# Fitting a nanobody to a bacterial mRNA interferase

A surface that mixes charged groups with oily side chains poses a chemical problem: a binder must cover the oily parts without stranding polar groups away from water. The target here, a bacterial mRNA interferase, presents such a surface to a nanobody.

Target sequence: MDARQIPRFGEVWQAELDPAVGHEQAGTRPVIIVSTDGFNQNSSRLVFVAPVTRRDRRNPLHVPISASQSGLRYSSLALCDAVRSISTDRLRFWIGTIDRSVMDEIGDRLRIVLRL

Starting nanobody: DVQLVESGGGSVQAGGSLRLSCAASGKTDDIVVLGWFRQAPGKEREGVAAGRRFTGSIYYADSVKGRFTVSLDNAENTVYLQMNSLKPEDTALYYCAAVEWTAVSPDGEEAKIYWGQGTQVTVSS

In silico complex, binder last:
């Protein structure tokens, strides 16, 4: 039985997102786990993530994150319009955990995108 | 250019305890996470426990929660792993790991991981 790391809601992980197609976020970058612990524990190695960027494109669906709110090195943005499911095989290592207030803002943006 | 020096491995009976330590040296200013991975024969390397420097944020694999404790001495750039209630399935080569921020681009941040040489932990029934 191979035990794998199970990421938890609100964690930040370094991920390898290549190969990617079209306008998908690509490359090696931090991602925020936005799927619930129940889903992460019971899925067949799938999680939903929001990629992180430092590039500010003034998009209202991008949630600002200070370094102190995330453990990231620099102020960044969570890309709520680029949320996707990925294999946990793309996750390399844990970096930190996002403050609850930022996760609430991410949740608000996802509700808007998904009309919930 | 970071070096990791591990110590504390060995053999114990099930139910026993061991304490691993790992000191990071060299250019450590950008090291943000210190932690432990393990690899058992025939298995993939897996994360065990890690600590974020200066913030106190901690990660544990589910399989070790409640039995293992990670702690950091940020002044000495050292991470410890206290392993209690050891089980035969904890038998593995344990690696110290350090995560360093190395490159930043407009599209994201990059991090590099450094590995120690590994220290063997063997738990017999």
């Amino acid at each position: 039985m191979d035990a794998r790391q199970i990421p938890r809601f609100g964690e930040v992980w370094q991920a390898e997102l290549d190969p990617a197609v079209g306008h998908e976020q690509a490359g090696t970058r931090p991602v925020i786990i936005v799927s619930t612990d129940g889903f992460n524990q019971n899925s067949s190695r799938l999680v939903f993530v929001a990629p992180v960027t430092r590039r500010d494109r003034r998009n209202p669906l991008h949630v600002p994150i200070s370094a102190s709110q995330s453990g990231l090195r620099y102020s960044s943005l969570a890309l709520c319009d680029a949320v996707r499911s990925i294999s946990t095989d793309r996750l390399r290592f844990w970096i930190g955990t996002i403050d609850r207030s930022v996760m609430d803002e991410i949740g608000d943006r996802l509700r808007i995108v998904l009309r919930l | 250019d970071v070096q990791l020096v591990e110590s504390g491995g060995g053999s114990v009976q099930a139910g026993g305890s061991l304490r691993l330590s790992c000191a990071a040296s060299g250019k450590t200013d950008d090291i943000v996470v210190l932690g432990w991975f393990r690899q058992a024969p025939g298995k993939e390397r897996e994360g065990v426990a890690a600590g974020r420097r200066f913030t106190g944020s901690i990660y544990y694999a589910d399989s070790v929660k409640g039995r293992f404790t990670v702690s950091l001495d940020n002044a000495e750039n050292t991470v410890y792993l206290q392993m209690n209630s050891l089980k035969p399935e904890d038998t593995a080569l344990y690696y110290c790991a350090a995560v360093e921020w190395t490159a930043v681009s407009p599209d994201g941040e990059e991090a590099k991981i450094y590995w120690g040489q590994g220290t063997q932990v063997t738990v017999s029934s």

Every structure and outcome below is a computed prediction, with nothing measured in a laboratory. Each candidate is built from and compared with the baseline, the best design so far. Numbering runs sequentially along each chain, following no antibody scheme, and residues belong to the binder unless marked as the target's.

## 1. Glu109→Trp

Does Glu109→Trp make a better, worse or equivalent binder? Worse, the prediction says. In the CDR3 loop, Glu109 rests against target Pro30 and hydrogen-bonds to the backbone of target Tyr74. With tryptophan, no reliable bound structure emerges, so the cause is uncertain.

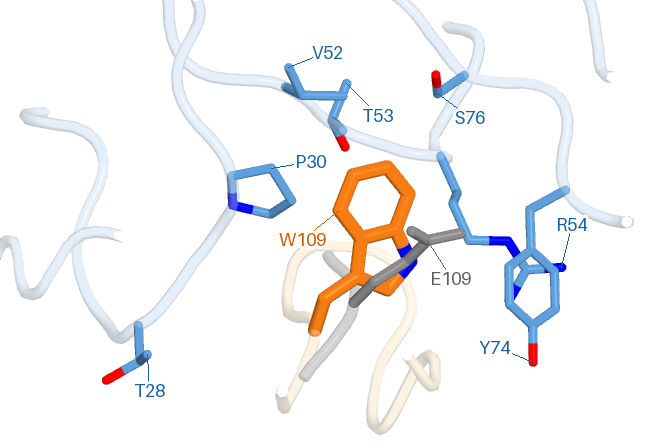
Glu109→Trp near target Pro30 and Tyr74, with the old side chain gray, the new one orange and target residues blue. In every panel, a dashed line is a polar contact in that particular model; only those that persist from model to model count as bonds in the text.

## 2. Ile58→Thr

How does Ile58→Thr affect the bound state? Its predicted stability is essentially unaltered, and the baseline stays. Either side chain at this CDR2 position only grazes target Trp94.

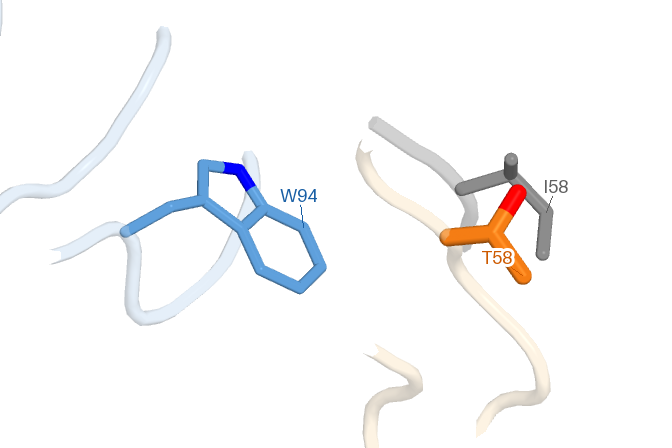
Ile58→Thr beside target Trp94.

## 3. Val32→Ile/Val33→Ser/Glu109→Trp

Is binding up, down or flat after Val32→Ile/Val33→Ser/Glu109→Trp? Predicted binding is down. In CDR1, Val32 has no lasting target contact, while Val33 lies against target Trp94 and Ile95. The candidate cannot be placed with confidence, and the tryptophan is already unfavorable alone, so the CDR1 replacements cannot be judged.

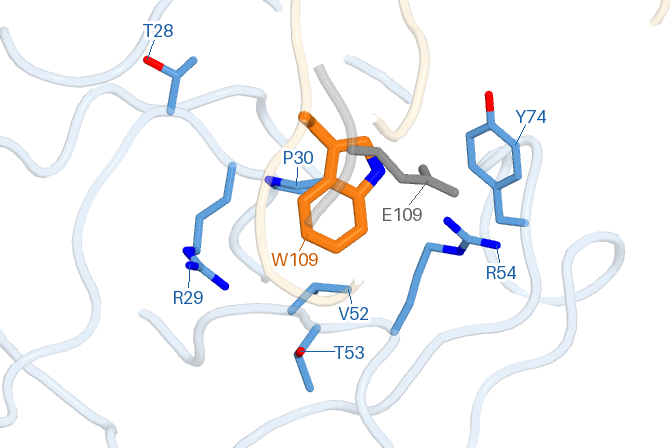
Glu109→Trp near target Arg29, Pro30 and Tyr74.

## 4. Thr55→Asn/Glu109→Trp

Is the binder better, worse or equivalent with Thr55→Asn/Glu109→Trp? It is computed to be about equivalent and is not kept. In CDR2, Asn55 brushes target Gly71, where threonine has no steady contact. Trp109 now settles against target Arg29, Pro30, Thr53 and Arg54, while Val104 loses its contacts. Asn55 apparently offsets the tryptophan's cost, though its light touch does not explain how.

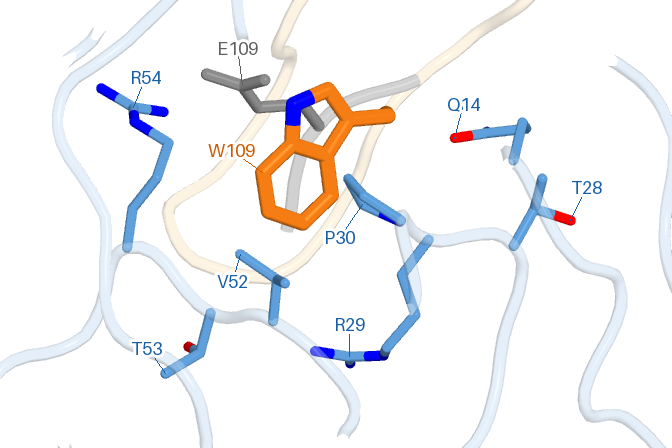
Glu109→Trp among target Arg29, Pro30, Thr53 and Arg54.

## 5. Val104→Leu/Asp107→Trp

What does Val104→Leu/Asp107→Trp do to the bound state? It is predicted to destabilise it. In the baseline's CDR3, Val104 touches target Arg54 and Tyr74, and Asp107 forms a salt bridge with target Arg55. The candidate has no dependable docked position; lost charge pairing or added bulk could be responsible.

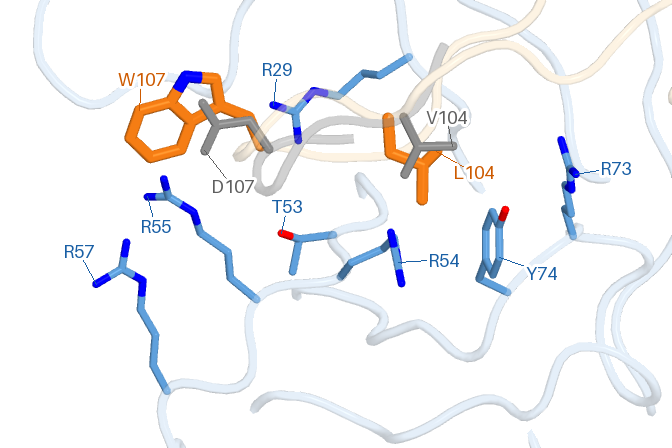
Val104→Leu/Asp107→Trp near target Arg54, Arg55 and Tyr74.

## 6. Phe54→Asn/Val99→Leu

Does binding rise, fall or hold after Phe54→Asn/Val99→Leu? Predicted binding rises, making this the baseline. Neither residue at CDR2 position 54 steadily touches the target, while both at CDR3 position 99 meet target Phe93. Val33 and framework Phe37 now reach that ring too, as Ala111 leaves it. Leucine may improve the hydrophobic fit, but neither replacement is tested alone.

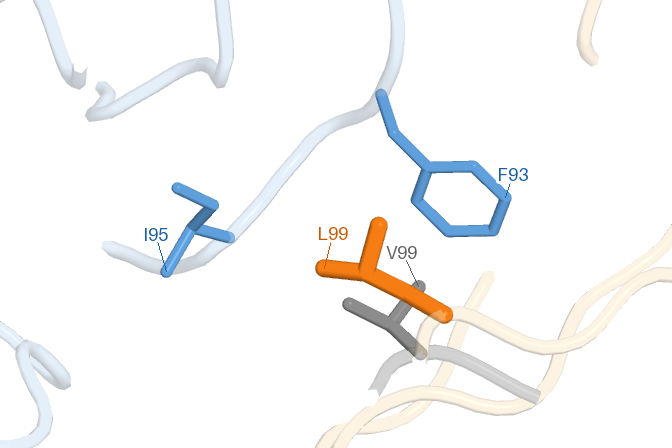
Val99→Leu beside target Phe93 and Ile95.

## 7. Ile58→Thr

On this baseline, does Ile58→Thr give a better, worse or equivalent binder? A far better one by prediction, and it is carried forward. Position 58 still only skims target Trp94, and framework Glu46 gains contact with target Arg4, which hardly explains so large a change. The same replacement is neutral in candidate 2, so background matters.

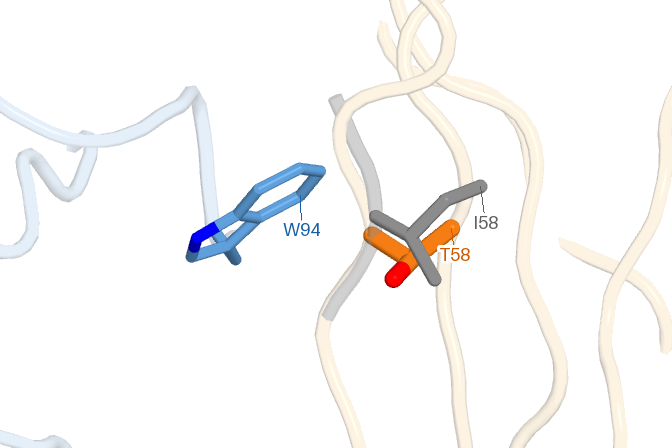
Ile58→Thr next to target Trp94.

## 8. Leu34→Met/Glu109→Asp

How does the bound state respond to Leu34→Met/Glu109→Asp? It is stabilised in the prediction, and both replacements are kept. CDR1 position 34 has no steady target contact before or after. Asp109 retains the bond that the Glu109 backbone now makes to target Gln14, and adds contact with target Arg73 and Tyr74. The shorter acid may fit more snugly, although methionine could contribute indirectly.

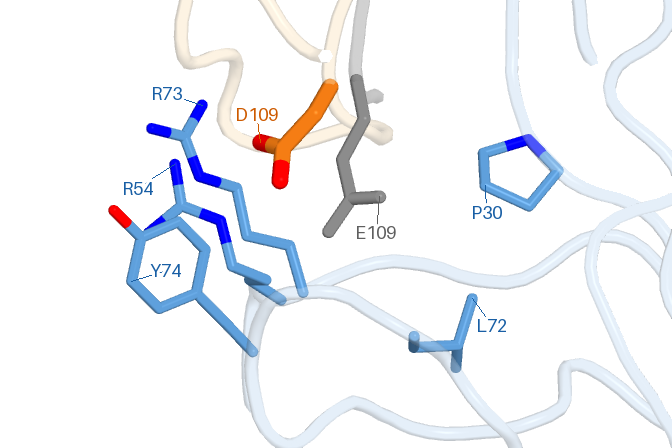
Glu109→Asp near target Arg73 and Tyr74.

## 9. Tyr59→Ala/Leu99→Ile

Up, down or flat: where does Tyr59→Ala/Leu99→Ile take binding? Far down, as modelled. CDR2's Tyr59 lies against target Glu11, Trp13 and Trp94 and hydrogen-bonds to the backbone of target Ile6; Leu99 meets target Phe93. No trustworthy complex emerges afterward. Losing the aromatic ring is a plausible cause, but isoleucine's different branching may also matter.

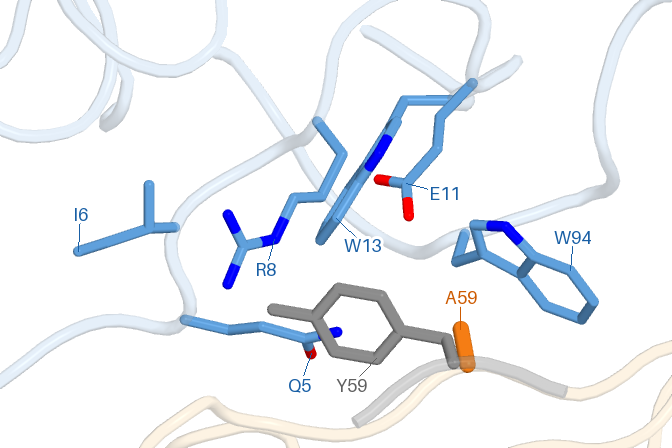
Tyr59→Ala among target Ile6, Glu11, Trp13 and Trp94.

## 10. Val33→Ser/Arg52→Asn/Asp109→Trp

Is Val33→Ser/Arg52→Asn/Asp109→Trp better, worse or equivalent as a binder? Predicted to be roughly equivalent, it is set aside. Ser33 gives up valine's contacts with target Phe93 and Ile95 but bonds to the backbone of target Trp94. In CDR2, Asn52 preserves arginine's hydrogen bonds to the backbone of target Gly71 and Ile95. Trp109 trades aspartate's contacts for target Arg29, Pro30 and Val52 through Arg54. Gains and losses may cancel.

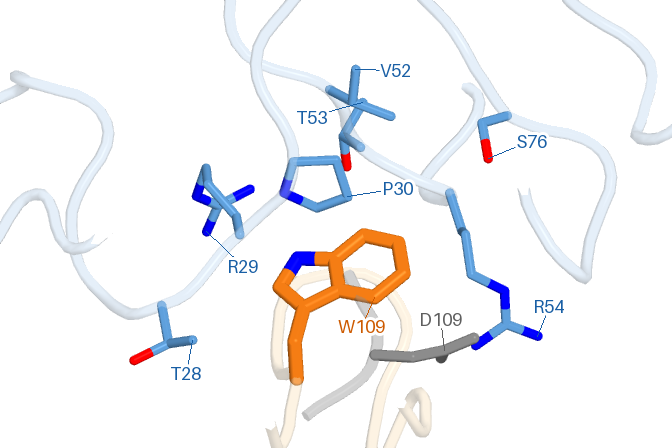
Asp109→Trp among target Arg29, Pro30, Val52, Thr53 and Arg54.

## 11. Val33→Ser

What is the impact of Val33→Ser alone on the bound state? Strong destabilisation is predicted. Valine presses against target Phe93, Trp94 and Ile95, whereas serine scarcely reaches the two rings. A small polar group probably covers this hydrophobic patch poorly, which suggests that the other replacements compensate in candidate 10.

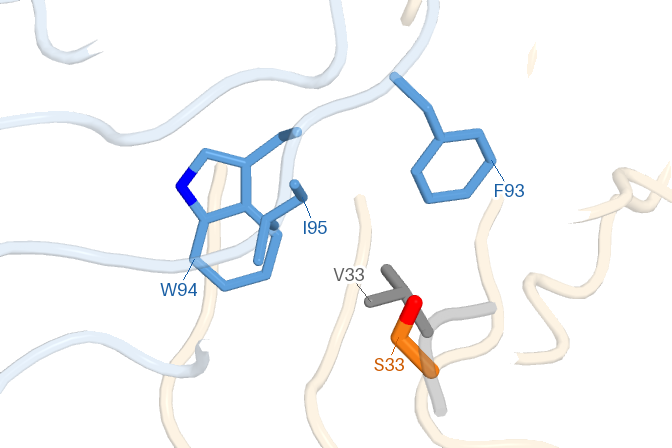
Val33→Ser beside target Phe93, Trp94 and Ile95.

## 12. Trp101→Asp

Is binding up, down or flat with Trp101→Asp? Computed binding is sharply down. CDR3's Trp101 rests on target Leu72 and Arg73. Aspartate forms a salt bridge with that arginine but loses the leucine, and backbone hydrogen bonds from Ser105 and Pro106 disappear. The new charge pair seemingly cannot repay those losses.

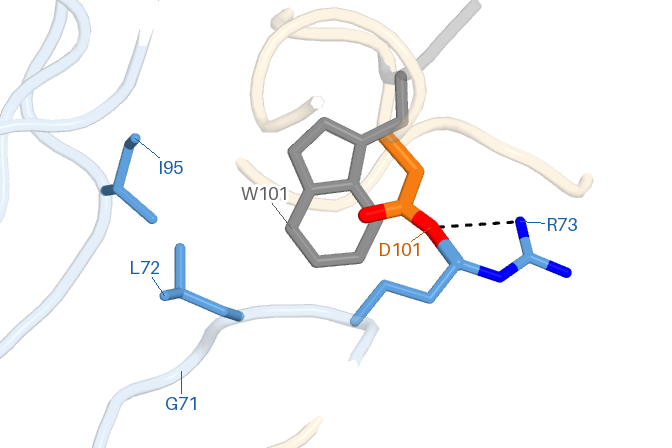
Trp101→Asp near target Leu72 and Arg73.

## 13. Trp101→Leu/Gly108→Pro/Asp109→Phe

Does Trp101→Leu/Gly108→Pro/Asp109→Phe yield a better, worse or equivalent binder? Far worse, by prediction. Leu101 makes only glancing contacts, as does position 108 before and after, while Phe109 meets target Pro30, Val52, Arg54 and Tyr74. The nanobody shifts, losing framework contacts with target Ala3 and Gln5. Proline may restrict a loop that needs glycine's flexibility, but its effect is not isolated.

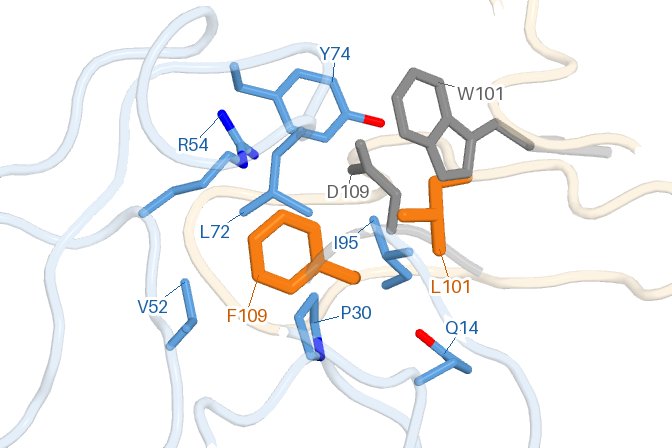
Trp101→Leu/Asp109→Phe near target Pro30, Val52, Arg54, Leu72 and Tyr74.

## 14. Arg52→Asn/Trp101→Leu/Asp109→Trp

How does Arg52→Asn/Trp101→Leu/Asp109→Trp affect the bound state? The modelled complex is stabilised, and this candidate becomes the baseline. Asn52 keeps arginine's hydrogen bonds, and Leu101 touches the target only lightly. Trp109 drops the bond to target Gln14 and spreads across target Thr28 through Pro30 and Val52 through Arg54. Its broad ring may make up for the packing lost at 101, though the credit belongs to the combination.

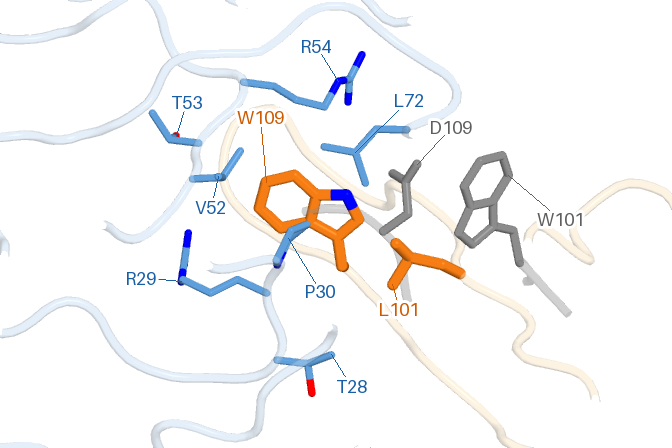
Trp101→Leu/Asp109→Trp near target Thr28 through Pro30, Val52 through Arg54, and Leu72.

## 15. Ala50→Val/Ala111→Arg

Does binding climb, drop or hold after Ala50→Val/Ala111→Arg? It is predicted to drop steeply. In CDR2, Val50 keeps alanine's contact with target Trp94 and adds target Met1. In CDR3, Ala111 simply touches target Gln14; arginine hydrogen-bonds to it and pairs with target Glu16, but also approaches the positive target Arg92. Phe37 loses target Ala3 and Gln5. Repulsion or crowding may outweigh the new bonds.

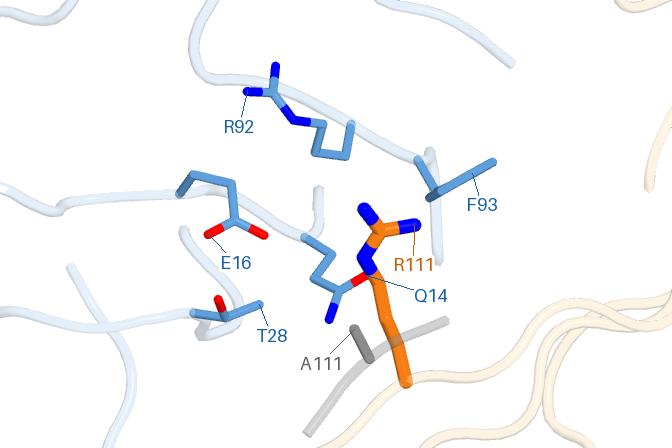
Ala111→Arg among target Gln14, Glu16 and Arg92.

## 16. Asp29→Ser/Asp107→Leu

Better, worse or equivalent: how does Asp29→Ser/Asp107→Leu bind? Far worse, as computed. In CDR1, Ser29 loses the hydrogen bond from the Asp29 backbone to target Arg73. Leu107 keeps its backbone bond to target Arg29 and touches target Arg55, but forfeits aspartate's salt bridge to target Arg29 and hydrogen bond to target Thr53. Removing the acid at 107 is a likely, unproven cause.

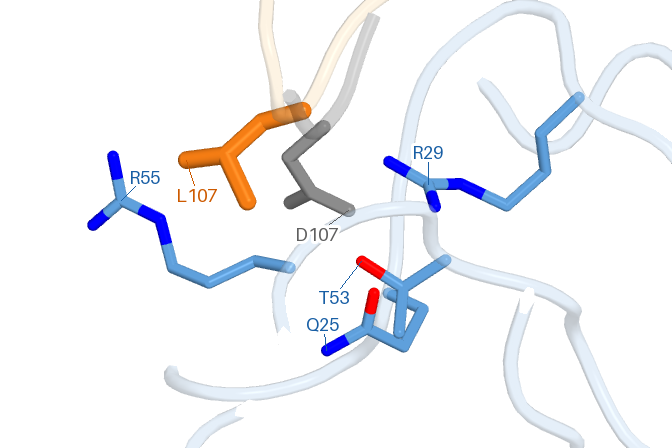
Asp107→Leu near target Arg29, Thr53 and Arg55.

## 17. Asp29→Val

What happens to the bound state with Asp29→Val? Its predicted stability is about the same, so the baseline stands. The bond to target Arg73 uses the binder's backbone and survives with valine. The acid at 29 thus seems dispensable, which adds to the suspicion on position 107 in candidate 16.

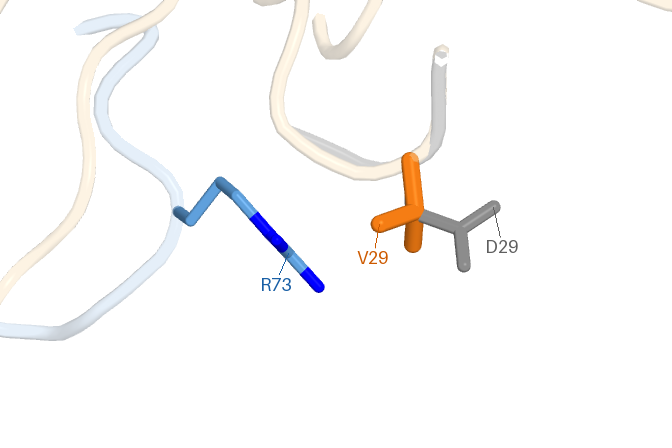
Asp29→Val beside target Arg73.

## The resulting design

Candidate 14 is the best overall, with a confidently modelled interface and far better predicted binding than the start. It carries Leu34→Met/Arg52→Asn/Phe54→Asn/Ile58→Thr/Val99→Leu/Trp101→Leu/Glu109→Trp.

Final sequence: DVQLVESGGGSVQAGGSLRLSCAASGKTDDIVVMGWFRQAPGKEREGVAAGNRNTGSTYYADSVKGRFTVSLDNAENTVYLQMNSLKPEDTALYYCAALELTAVSPDGWEAKIYWGQGTQVTVSS

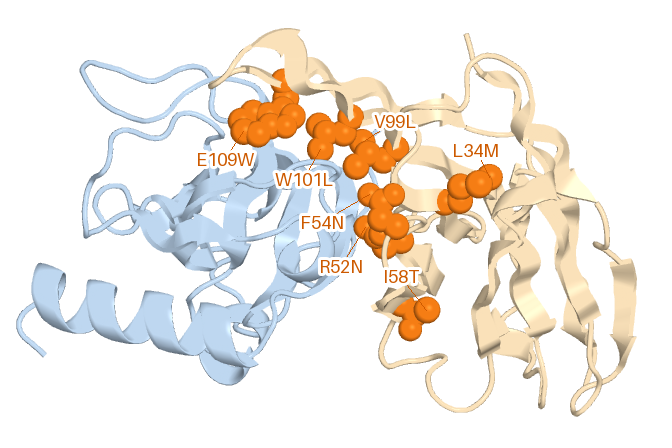
The whole final complex, with the target pale blue, the binder pale orange and side chains that differ from the start as orange spheres.

## What this target wants

The predictions favor hydrophobic cover for target Phe93, Trp94 and Ile95, supplied by valine at 33, leucine at 99 and the rings of Phe37 and Tyr59. Beside this patch, position 52 suits a hydrogen-bond donor, with either arginine or asparagine reaching the target backbone. Threonine is favored at 58 once Asn54 and Leu99 are present, for reasons the contacts leave open.

Along CDR3, the predictions favor an acid at 107, near target Arg29 and Arg55. Tryptophan at 109 covers a broad surface, but improves the design only in company with Asn52 and Leu101.

They argue against serine at 33 or aspartate at 101 as lone replacements. Less certainly, because these come in combinations, they disfavor stripping the ring from 59, making 107 hydrophobic, placing proline at 108, and enlarging the alanines at 50 and 111, particularly with a positive charge beside target Arg92.